The target is a PadR family transcriptional regulator from Deinococcus, or possibly one domain of it.

Target sequence: MPVLGAQFHILFSLLDGEKHGYAIMKAVQEDTRGRLKLGPATLYTNLKKMLAQGLIAETEKEEQSERRRYYQLSDQGRTLVEDELQQLEATLNLARQRRITGA

The site combines a helical surface bearing exposed tyrosines with neighboring strands rich in charged side chains. The binder is an antibody Fv.

Starting design: VH: EVQLQQSGVELVRAGSSVKMSCKASGYTSTDYLMNWVKQRPGQGLEWIGYNIFGIDQIAYNEKFKGKTTLTVDKSSSTAYMQLRSLTSEDSAVYFCARSGEGFGPFASHYWGQGTTLTVSS VL: DIQMTQIPSSLSASLGDRVSISCRASQDINNFLNWYQQKPDGTIKLLIYFASKLASGVPSRFSGSGSGTDYSLTISNLEQEDIATYFCQQFNSNPWTFGGGTKLEIK

Modelled complex:
């Protein structure tokens, strides 16, 4: 099970554009190489929580005679993900330095 | 419009196995969830499990986990359910049902016509 | 497992009537609830999803309401085509469970 949880991976999956729920499930599973498989209820519970927190926004579109609900990052949500990625990069760089200095 | 065509009536002996199919046709996406549902005569509906096309994700009702195997063939847009070690308790109509939207509620908007399974002793 | 208690098990009403069917979950299901209609010929279709949202192509005389553990399906202005058995289904937790069904007849 990955250390970074469902919230991070859902937000990360939205960096390249809006997605409907199944597309988010697919992206999270692919991005984690199968280590995180979101079920429908788990996905929707996290989406409702992040909507309430203002991290994502939803739109409803009518496509091919069906209504679909799309999710996209808010400015706050994008900032949150980008800040986390910067921290992960800094941590990775520190890990590399420690290995070099150990030699 | 998506249509689900299920394989035909099955009459099989107790102790054997059966594999039934559910083929999607019409405008189809690779991003959908296929449910399987059991209905015994005069009884309600019982969820067996789902398989998600496009990703390797399967969920089973624990009651059916040792009884059933759910598989998909993406190239033919066909979902399969195998039932093993058949008993008279397995005699039922089995439905496939597909989600109509990518995100929840993951409601089953499209239903197959049902496959009637009769298990003889 | 989440138990879904559906009341009544059967009901008889007249054309034009308004009827309601109750569905109670043994624990909070967070509006993760669908309503299905099964016609006498066995065909099934979705009526309501996420407790209150009307499925595509379903007449507006059907409506869903409720939250938490208590949900209902309301059919106003009953028509002959509404003769069917109605099922609620939760998808909050595995196993996804159905109510026992409500058989509706028009007298």
């Amino acid at each position: 099970m990955p250390v970074l949880g469902a919230q991070f991976h859902i937000l990360f999956s939205l960096l390249d554009g809006e997605k409907h729920g199944y597309a988010i499930m697919k992206a999270v599973q692919e991005d984690t190489r199968g280590r995180l498989k979101l079920g429908p209820a788990t996905l929707y519970t996290n989406l409702k929580k992040m909507l309430a927190q203002g991290l994502i926004a939803e739109t409803e579109k009518e496509e091919q005679s069906e209504r679909r609900r799309y999710y996209q990052l808010s400015d706050q949500g994008r900032t949150l993900v980008e800040d986390e990625l910067q921290q992960l990069e800094a941590t990775l760089n520190l890990a590399r330095q420690r290995r070099i200095t150990g030699a | 419009e998506v249509q689900l065509q299920q394989s035909g009536v099955e009459l099989v002996r107790a102790g054997s196995s059966v594999k039934m199919s559910c083929k999607a046709s019409g405008y189809t996406s690779t991003d959908y969830l296929m449910n399987w549902v059991k209905q015994r005569p005069g009884q309600g509906l019982e969820w067996i499990g789902y398989n998600i096309f496009g990703i390797d994700q399967i969920a089973y009702n624990e009651k059916f986990k040792g009884k059933t195997t759910l598989t998909v063939d993406k190239s033919s847009s066909t979902a399969y359910m195998q039932l093993r070690s058949l008993t008279s308790e397995d005699s039922a109509v089995y439905f496939c049902a597909r989600s109509g939207e990518g995100f929840g509620p993951f409601a089953s908007h499209y239903w197959g016509q049902g496959t009637t399974l009769t298990v003889s002793s | 497992d989440i138990q879904m208690t559906q009341i009544p098990s059967s009901l008889s009403a007249s054309l034009g009537d308004r009827v309601s069917i109750s569905c109670r979950a043994s624990q909070d299901i967070n509006n993760f609830l669908n309503w299905y209609q099964q016609k006498p010929d066995g065909t099934i279709k979705l009526l309501i999803y996420f407790a209150s949202k009307l499925a595509s192509g379903v007449p507006s005389r059907f409506s869903g309401s409720g939250s938490g553990t208590d949900y209902s399906l309301t059919i106003s202005n009953l028509e002959q085509e509404d003769i069917a058995t109605y099922f609620c289904q939760q998808f909050n937790s595995n196993p996804w469970t159905f109510g026992g069904g409500t058989k509706l007849e028009i007298k």

All structures here are computed, and every change in binding is predicted rather than measured. H: and L: mark the antibody's heavy and light chains, and target residues carry no prefix. Numbering runs sequentially along each chain, not by an antibody scheme.

At the start, H:I52 and H:D31 rest against Y22, H:Y50, H:F106 and L:W96 gather around P40, and L:F32 and L:F50 meet Y44. The heavy chain's third binding loop, CDR-H3, reaches the strands at R67 and R68. Each step mutates the working design, the best one so far.

Step 1. H:Y27 grazes Q64, H:L33 grazes P40, and H:F53 has no lasting contact. What happens when all three shrink in H:Y27Q + H:L33S + H:F53G?

Prediction: The variant is a poorer predicted binder and is dropped. It cannot be placed reliably on the target. These side chains may support the shapes of CDR-H1 and CDR-H2 despite touching so little.

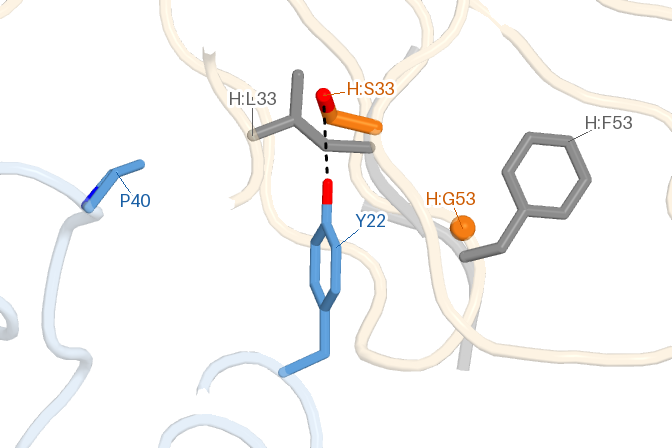
H:L33S and H:F53G near Y22 and P40, with old side chains gray, new ones orange and target residues blue. Only one of the repeated predictions is pictured each time, with dashes for its possible hydrogen bonds; a bond that most other predictions lack is treated as absent in the text.

Step 2. H:Y32 brushes Y22, H:L33 brushes P40, and H:G102 has no regular partner. How does H:Y32F + H:L33K + H:G102A fare?

Prediction: It is a much poorer predicted binder, with no dependable pose, so the starting design stays. A lysine charge beside nonpolar P40 is one plausible cost, and lost glycine flexibility is another.

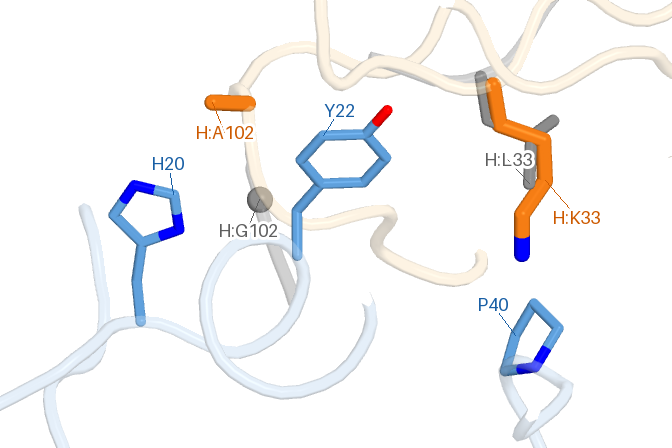
H:G102A and H:L33K laid onto the earlier pose, with H20, Y22 and P40.

Step 3. H:Q57 lies against K37 and hydrogen-bonds to Q29 and the L38 backbone, while H:P105 and L:S52 make no stable contact. What does H:Q57R + H:P105E + L:S52D do?

Prediction: Predicted binding is about the same, and the mutations are not kept. Arginine reproduces glutamine's contacts, and L:D52 finds no partner. A backbone hydrogen bond links H:E105 to Y22, which H:F106 also reaches, without a net benefit.

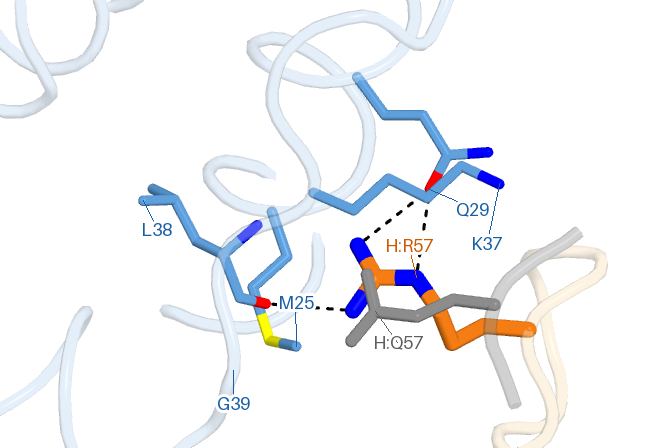
H:Q57R with M25, Q29, K37, L38 and G39.

Step 4. H:E101 lies along R67 and R68, H:Y32 skims Y22, and H:D56 and L:S56 have no steady partners. What follows from H:Y32F + H:D56N + H:E101R + L:S56N?

Prediction: This is a much poorer predicted binder and is discarded. No trustworthy pose emerges. Repulsion between the new arginine and the target's arginines is a reasonable suspect, though it is not tested alone.

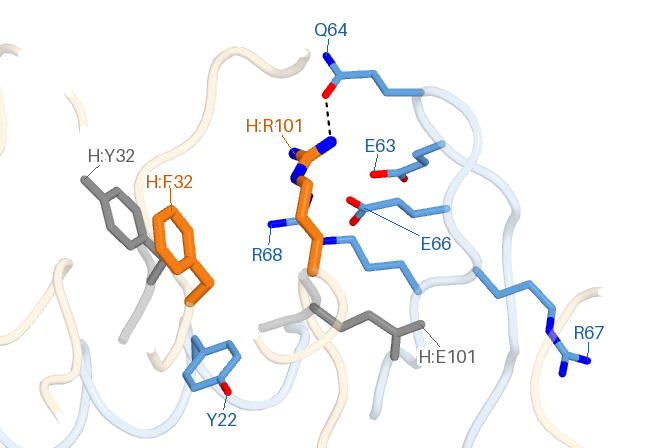
H:E101R and H:Y32F with Y22, E66, R67 and R68.

Step 5. H:F103 presses against Y44 and Y71, whereas H:G100 and H:H109 hold nothing on the target. How does H:G100K + H:F103L + H:H109K compare?

Prediction: It is a comparable predicted binder, so the working design stands. H:K100 forms a salt bridge with E66, but H:L103 lets go of the target and L:F50 leaves Y44. Gain and loss may cancel.

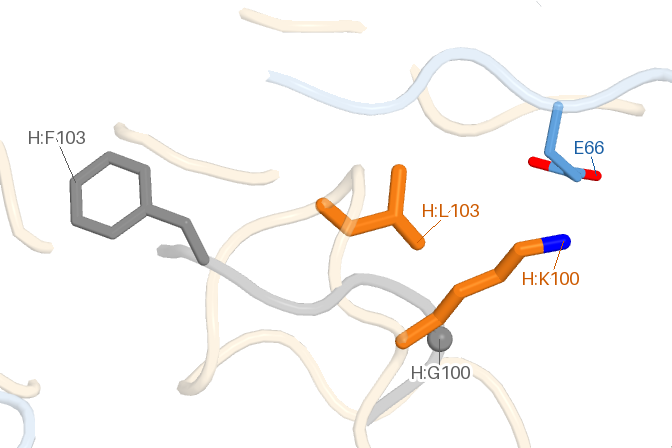
H:F103L and H:G100K with E66, the old binder laid onto the new pose.

Step 6. H:Y27 just reaches Q64, H:E101 contacts R67 and R68, and H:F103 contacts Y44 and Y71. What comes of H:Y27R + H:E101L + H:F103D?

Prediction: The result is a better predicted binder and becomes the working design. H:L101 lies against E66 and R68, its backbone hydrogen-bonded to that of R69, and H:D103 forms a salt bridge with R69. H:R27 still only grazes Q64, while H:I52 gains M25 and H:Y110 packs against E66. Long charged side chains have nonpolar stems, so leucine probably suits the stems while aspartate answers a charged tip.

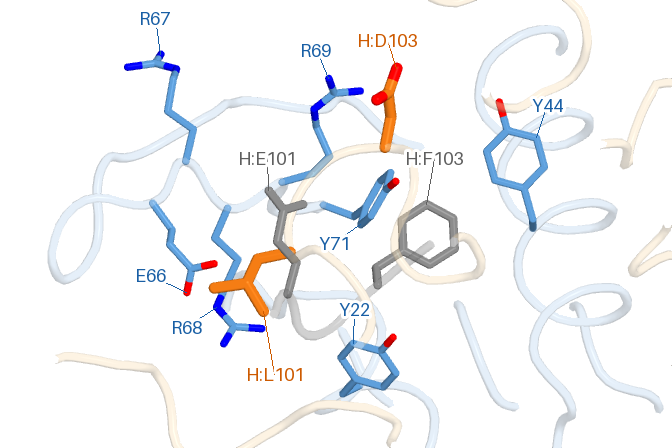
H:E101L and H:F103D with Y44, E66, R67, R68, R69 and Y71.

Step 7. H:I52 now sits against Y22 and M25. E66 has a salt bridge with H:R98, plus a hydrogen bond and packing with H:Y110. What about H:I52W + H:R98G + H:Y110L?

Prediction: A much poorer predicted binder results and is set aside. Its placement is uncertain, but tryptophan may be too large beside Y22, and the other mutations remove the groups that bonded to E66.

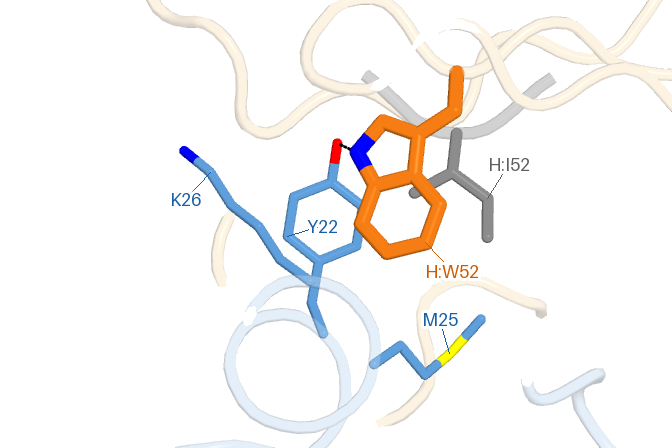
H:I52W with Y22, M25 and K26.

Step 8. H:G102 shares a backbone hydrogen bond with R67, H:F106 touches P40 and Y44, and H:D56 is unengaged. What is the effect of H:D56E + H:G102I + H:F106Y?

Prediction: It is a poorer predicted binder and is not kept. H:I102 retains the bond and adds packing with E60 and R67, and H:Y106 keeps the same partners. However, H:L101 loses its bond to R69 and H:D103 its packing there, suggesting that bulk at H:102 unsettles its neighbors.

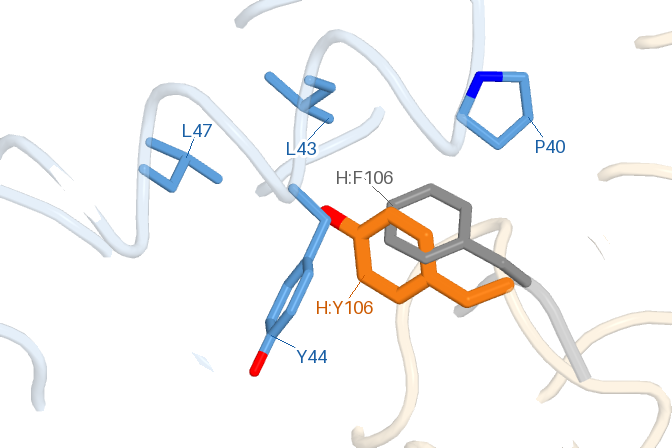
H:F106Y with P40, L43, Y44 and L47.

Step 9. H:G102 bonds to the R67 backbone, and H:P105 meets Y22 through packing and a backbone hydrogen bond. How do the aromatic rings of H:G102Y + H:P105F fare?

Prediction: They give a poorer predicted binder and are dropped. The pose shifts: H:Y102 contacts H20, E66 and R68 and bonds to the R69 backbone, while H:F105 moves to R69. CDR-H1 loses contacts with H20, Y22 and R68, so making room for the rings seems to disturb the existing fit.

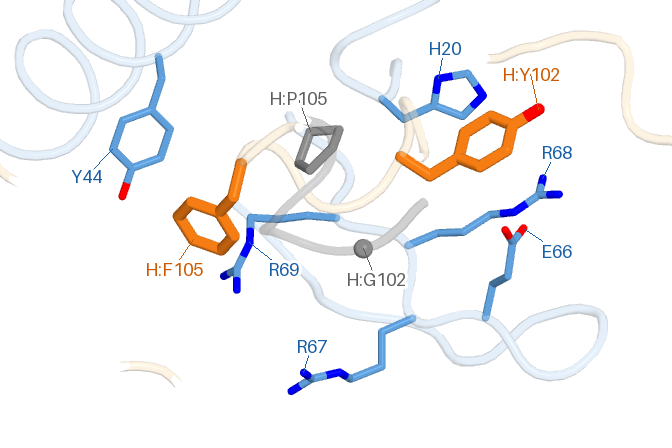
H:G102Y and H:P105F with H20, E66, R68 and R69, the old binder laid onto the new pose.

Step 10. H:Y50 and L:W96 both lean on P40, and H:Y110 holds E66. Where does H:Y50M + H:Y110V + L:W96F lead?

Prediction: The variant is a much poorer predicted binder, without a reliable pose, and is discarded. Proline packs well against broad aromatic faces, so reducing them may be costly, as may losing the tyrosine's hydrogen bond to E66.

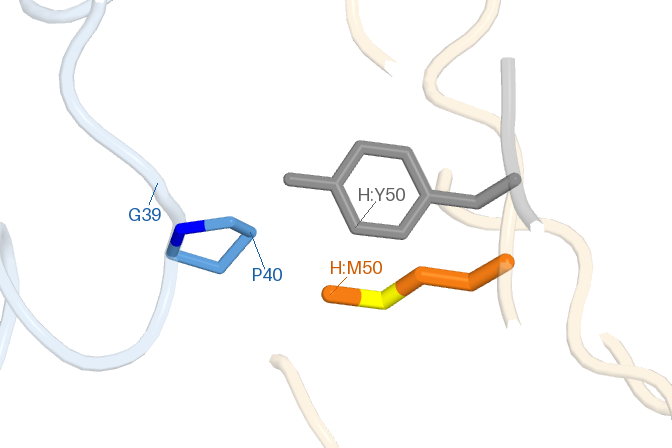
H:Y50M with G39 and P40.

Step 11. H:R27 skims Q64, H:L101 lies on E66 and R68, H:D103 pairs with R69, and H:F106 covers P40 and Y44. What does H:R27Y + H:L101E + H:D103R + H:F106L bring?

Prediction: This is a poorer predicted binder, and the working design stays. H:E101 forms a salt bridge with R68 but lacks the backbone bond to R69. H:R103 pairs with E60 yet brings positive charge close to R69, and H:L106 adds A41. The new salt bridges apparently fail to replace the hold on R69.

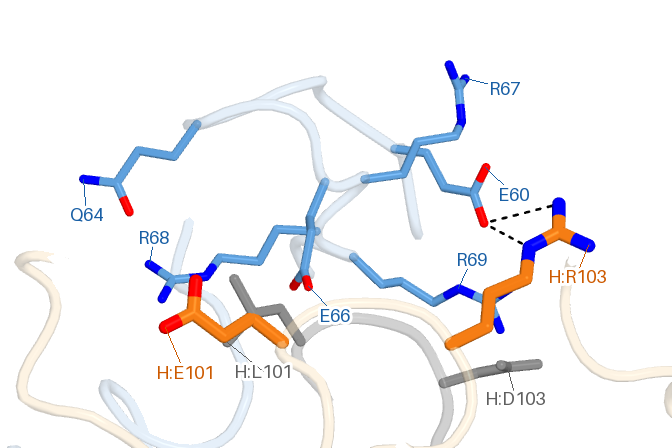
H:L101E and H:D103R with E60, E66, R68 and R69.

Step 12. H:F106 rests on P40 and Y44, and L:F32 on A41, Y44 and T45. What happens when H:F106S + L:F32L removes both rings?

Prediction: Predicted binding hardly changes, and neither mutation is carried forward. Serine only grazes P40 and Y44, and leucine keeps just A41. H:P105 now reaches Y44 and may compensate, but the contacts do not fully explain this tolerance.

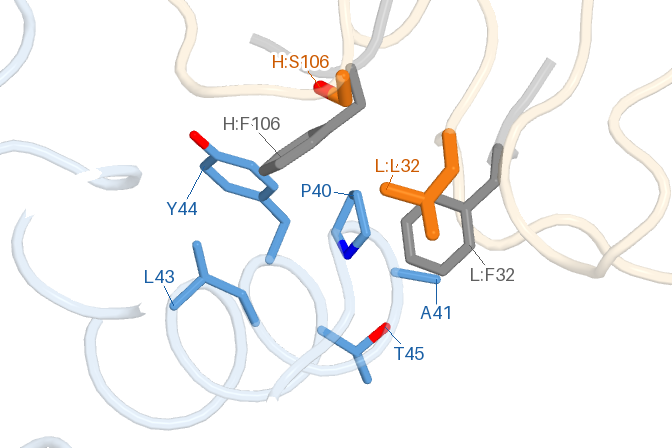
L:F32L and H:F106S with P40, A41, L43, Y44 and T45.

Step 13. H:L33 sits against Y22, and H:G54 lightly touches K26. How does H:L33K + H:G54P turn out?

Prediction: It is a much poorer predicted binder and is rejected. As in step 2, lysine at H:33 comes with an unresolved pose, suggesting that its charge fits badly here. Proline could also distort CDR-H2.

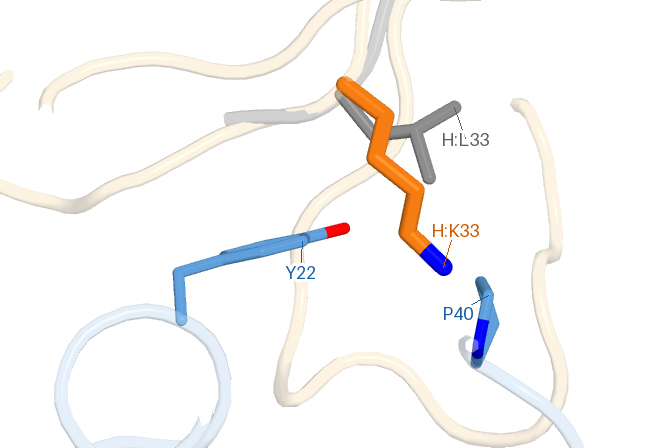
H:L33K laid onto the earlier pose, with Y22 and P40.

Step 14. H:S99 hydrogen-bonds to Y22, H:L101 engages E66, R68 and R69, and H:R27 brushes Q64. What results from H:R27Y + H:S99D + H:L101E?

Prediction: The variant is a poorer predicted binder and is not adopted. H:Y27 settles against Q64, H:D99 keeps the Y22 bond, and H:E101 pairs with R68. Both the backbone bond and H:D103's salt bridge to R69 disappear, which again points to R69 as a valuable partner.

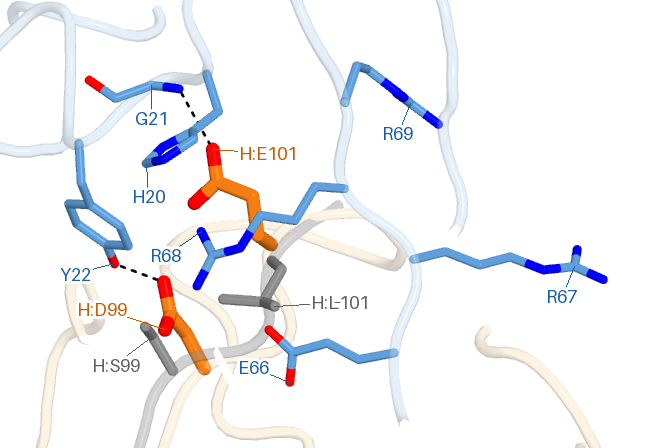
H:L101E and H:S99D with Y22, E66, R68 and R69.

Step 15. H:P105 contacts Y22, while L:F91 scarcely reaches A41. What does H:P105I + L:F91W change?

Prediction: It yields a better predicted binder, the new working design. H:I105 preserves the packing and backbone bond with Y22, L:W91 spreads across P40, A41 and Y44, and H:F106 gains Y22 and M25. Fuller nonpolar coverage of the helices probably outweighs losses such as the bond from H:G102 to R67, though neither mutation can be credited alone.

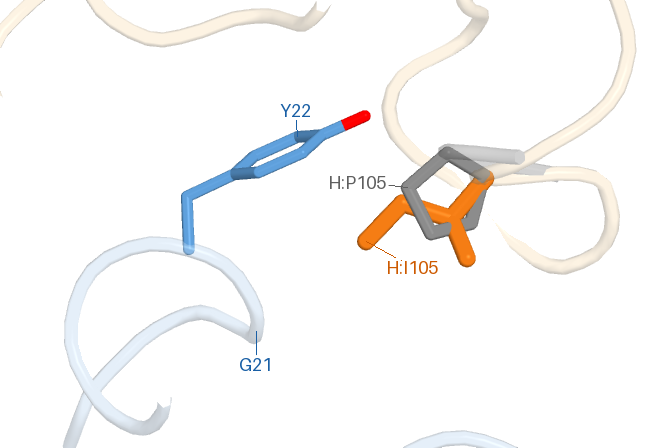
H:P105I with G21 and Y22.

Step 16. H:G54 grazes K26, L:F32 covers A41 and Y44, and H:L101 lies on E66 and R68 while bonding to R69. How does H:G54D + H:L101I + L:F32I compare?

Prediction: This is a poorer predicted binder and is dropped. H:D54 gains a salt bridge with K26, but L:I32 loses A41, H:I101 loses the R69 backbone bond, and H:D103 sits near the like charge of E60. Isoleucine branches closer to the backbone than leucine, which may hinder pairing with the strand.

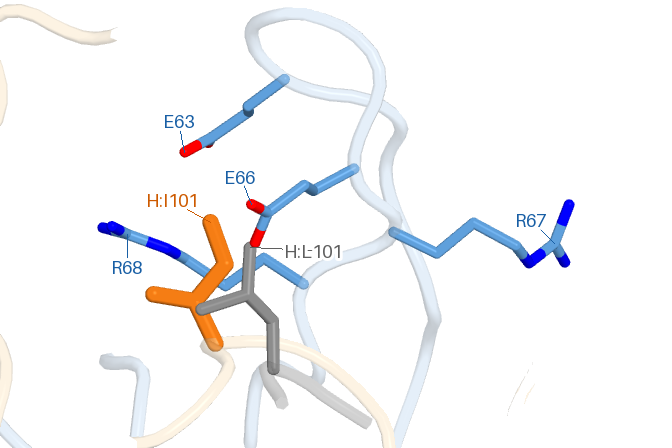
H:L101I with E63, E66, R67 and R68.

Step 17. H:I55 rests on K26 and H:G54 skims it, while H:F53 and H:S108 lack stable contacts. What comes of H:F53P + H:G54F + H:I55V + H:S108A?

Prediction: The variant is a better predicted binder and takes over as the working design. H:F54 lies against Y22 and K26, and H:V55 contacts M25 and K26, with a backbone hydrogen bond to Q29. H:D31 gains Y22 and a salt bridge with R68. The added ring plausibly helps cover the helix, while H:P53 and H:A108, still without partners, could act through loop shape.

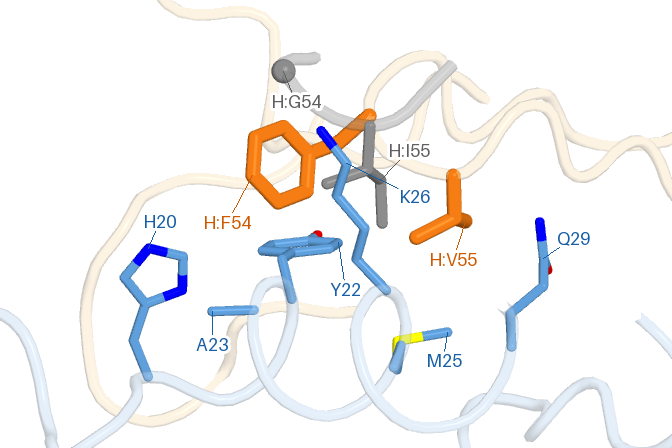
H:I55V and H:G54F with Y22, M25, K26 and Q29.

Step 18. H:F54 covers Y22 and K26, and H:D103 holds R69 and Y44. H:I105 touches G21, Y22 and Y44, and L:W91 spans P40, A41 and Y44. What happens with H:F54G + H:D103P + H:I105E + L:W91F?

Prediction: It is a poorer predicted binder and is set aside. H:E105 hydrogen-bonds to Y44 and the backbone of G21 and Y22, but H:G54 makes only glancing contact, L:F91 keeps just Y44, and H:P103 trades the R69 salt bridge for packing with R67. The new hydrogen bonds seem insufficient to repay those losses.

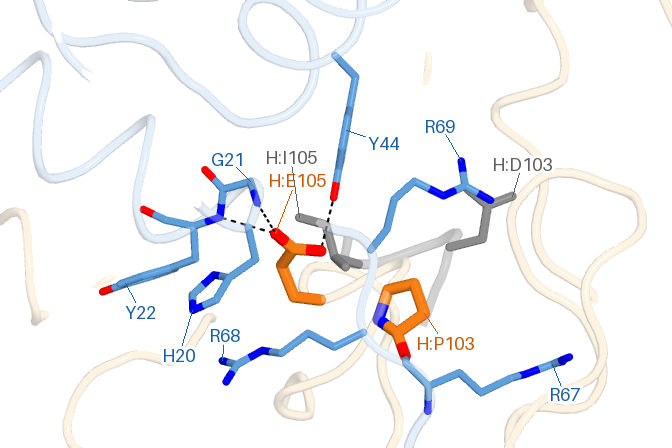
H:I105E and H:D103P with G21, Y22, Y44, R67 and R69.

The best design overall is the one from step 17, which also carries the mutations of steps 6 and 15. It is a much better predicted binder than the start, and its interface is modelled with confidence.

Final design: VH: EVQLQQSGVELVRAGSSVKMSCKASGRTSTDYLMNWVKQRPGQGLEWIGYNIPFVDQIAYNEKFKGKTTLTVDKSSSTAYMQLRSLTSEDSAVYFCARSGLGDGIFAAHYWGQGTTLTVSS VL: DIQMTQIPSSLSASLGDRVSISCRASQDINNFLNWYQQKPDGTIKLLIYFASKLASGVPSRFSGSGSGTDYSLTISNLEQEDIATYFCQQWNSNPWTFGGGTKLEIK

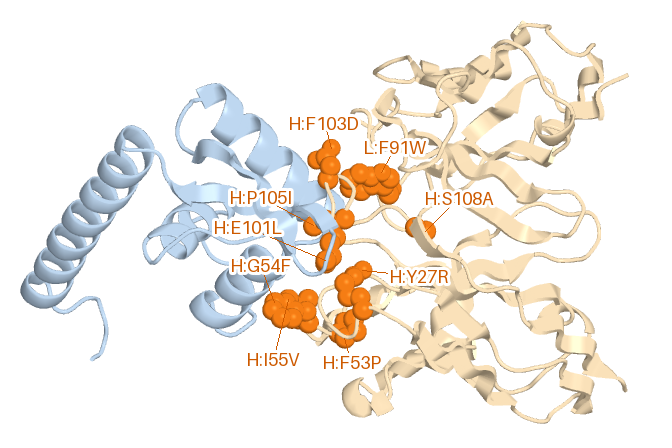
The final complex, with the target pale blue, the binder pale orange and side chains that differ from the start as orange spheres.

On this target's helices, the predictions favor broad nonpolar coverage. H:I52, H:F54 and H:I105 surround Y22, and H:V55 meets M25 and K26. Aromatic H:Y50, L:W91 and L:W96 gather around P40, with L:W91 extending to A41 and Y44. H:F106 and L:F32 also cover this surface, although an earlier working design tolerates losing both rings.

On the strands, the predictions favor leucine at H:101 against E66 and R68, glycine at H:102, and aspartate at H:103 paired with R69. Because the mutations come in groups, each of these preferences is an inference.

The predictions disfavor combinations that put lysine at H:33, arginine at H:101, or bulk at H:52 or H:102, and those that strip away the partners of E66 at H:98 and H:110. A new salt bridge is no guarantee of better predicted binding: the favored designs add packing on the helices while keeping their hold on R69.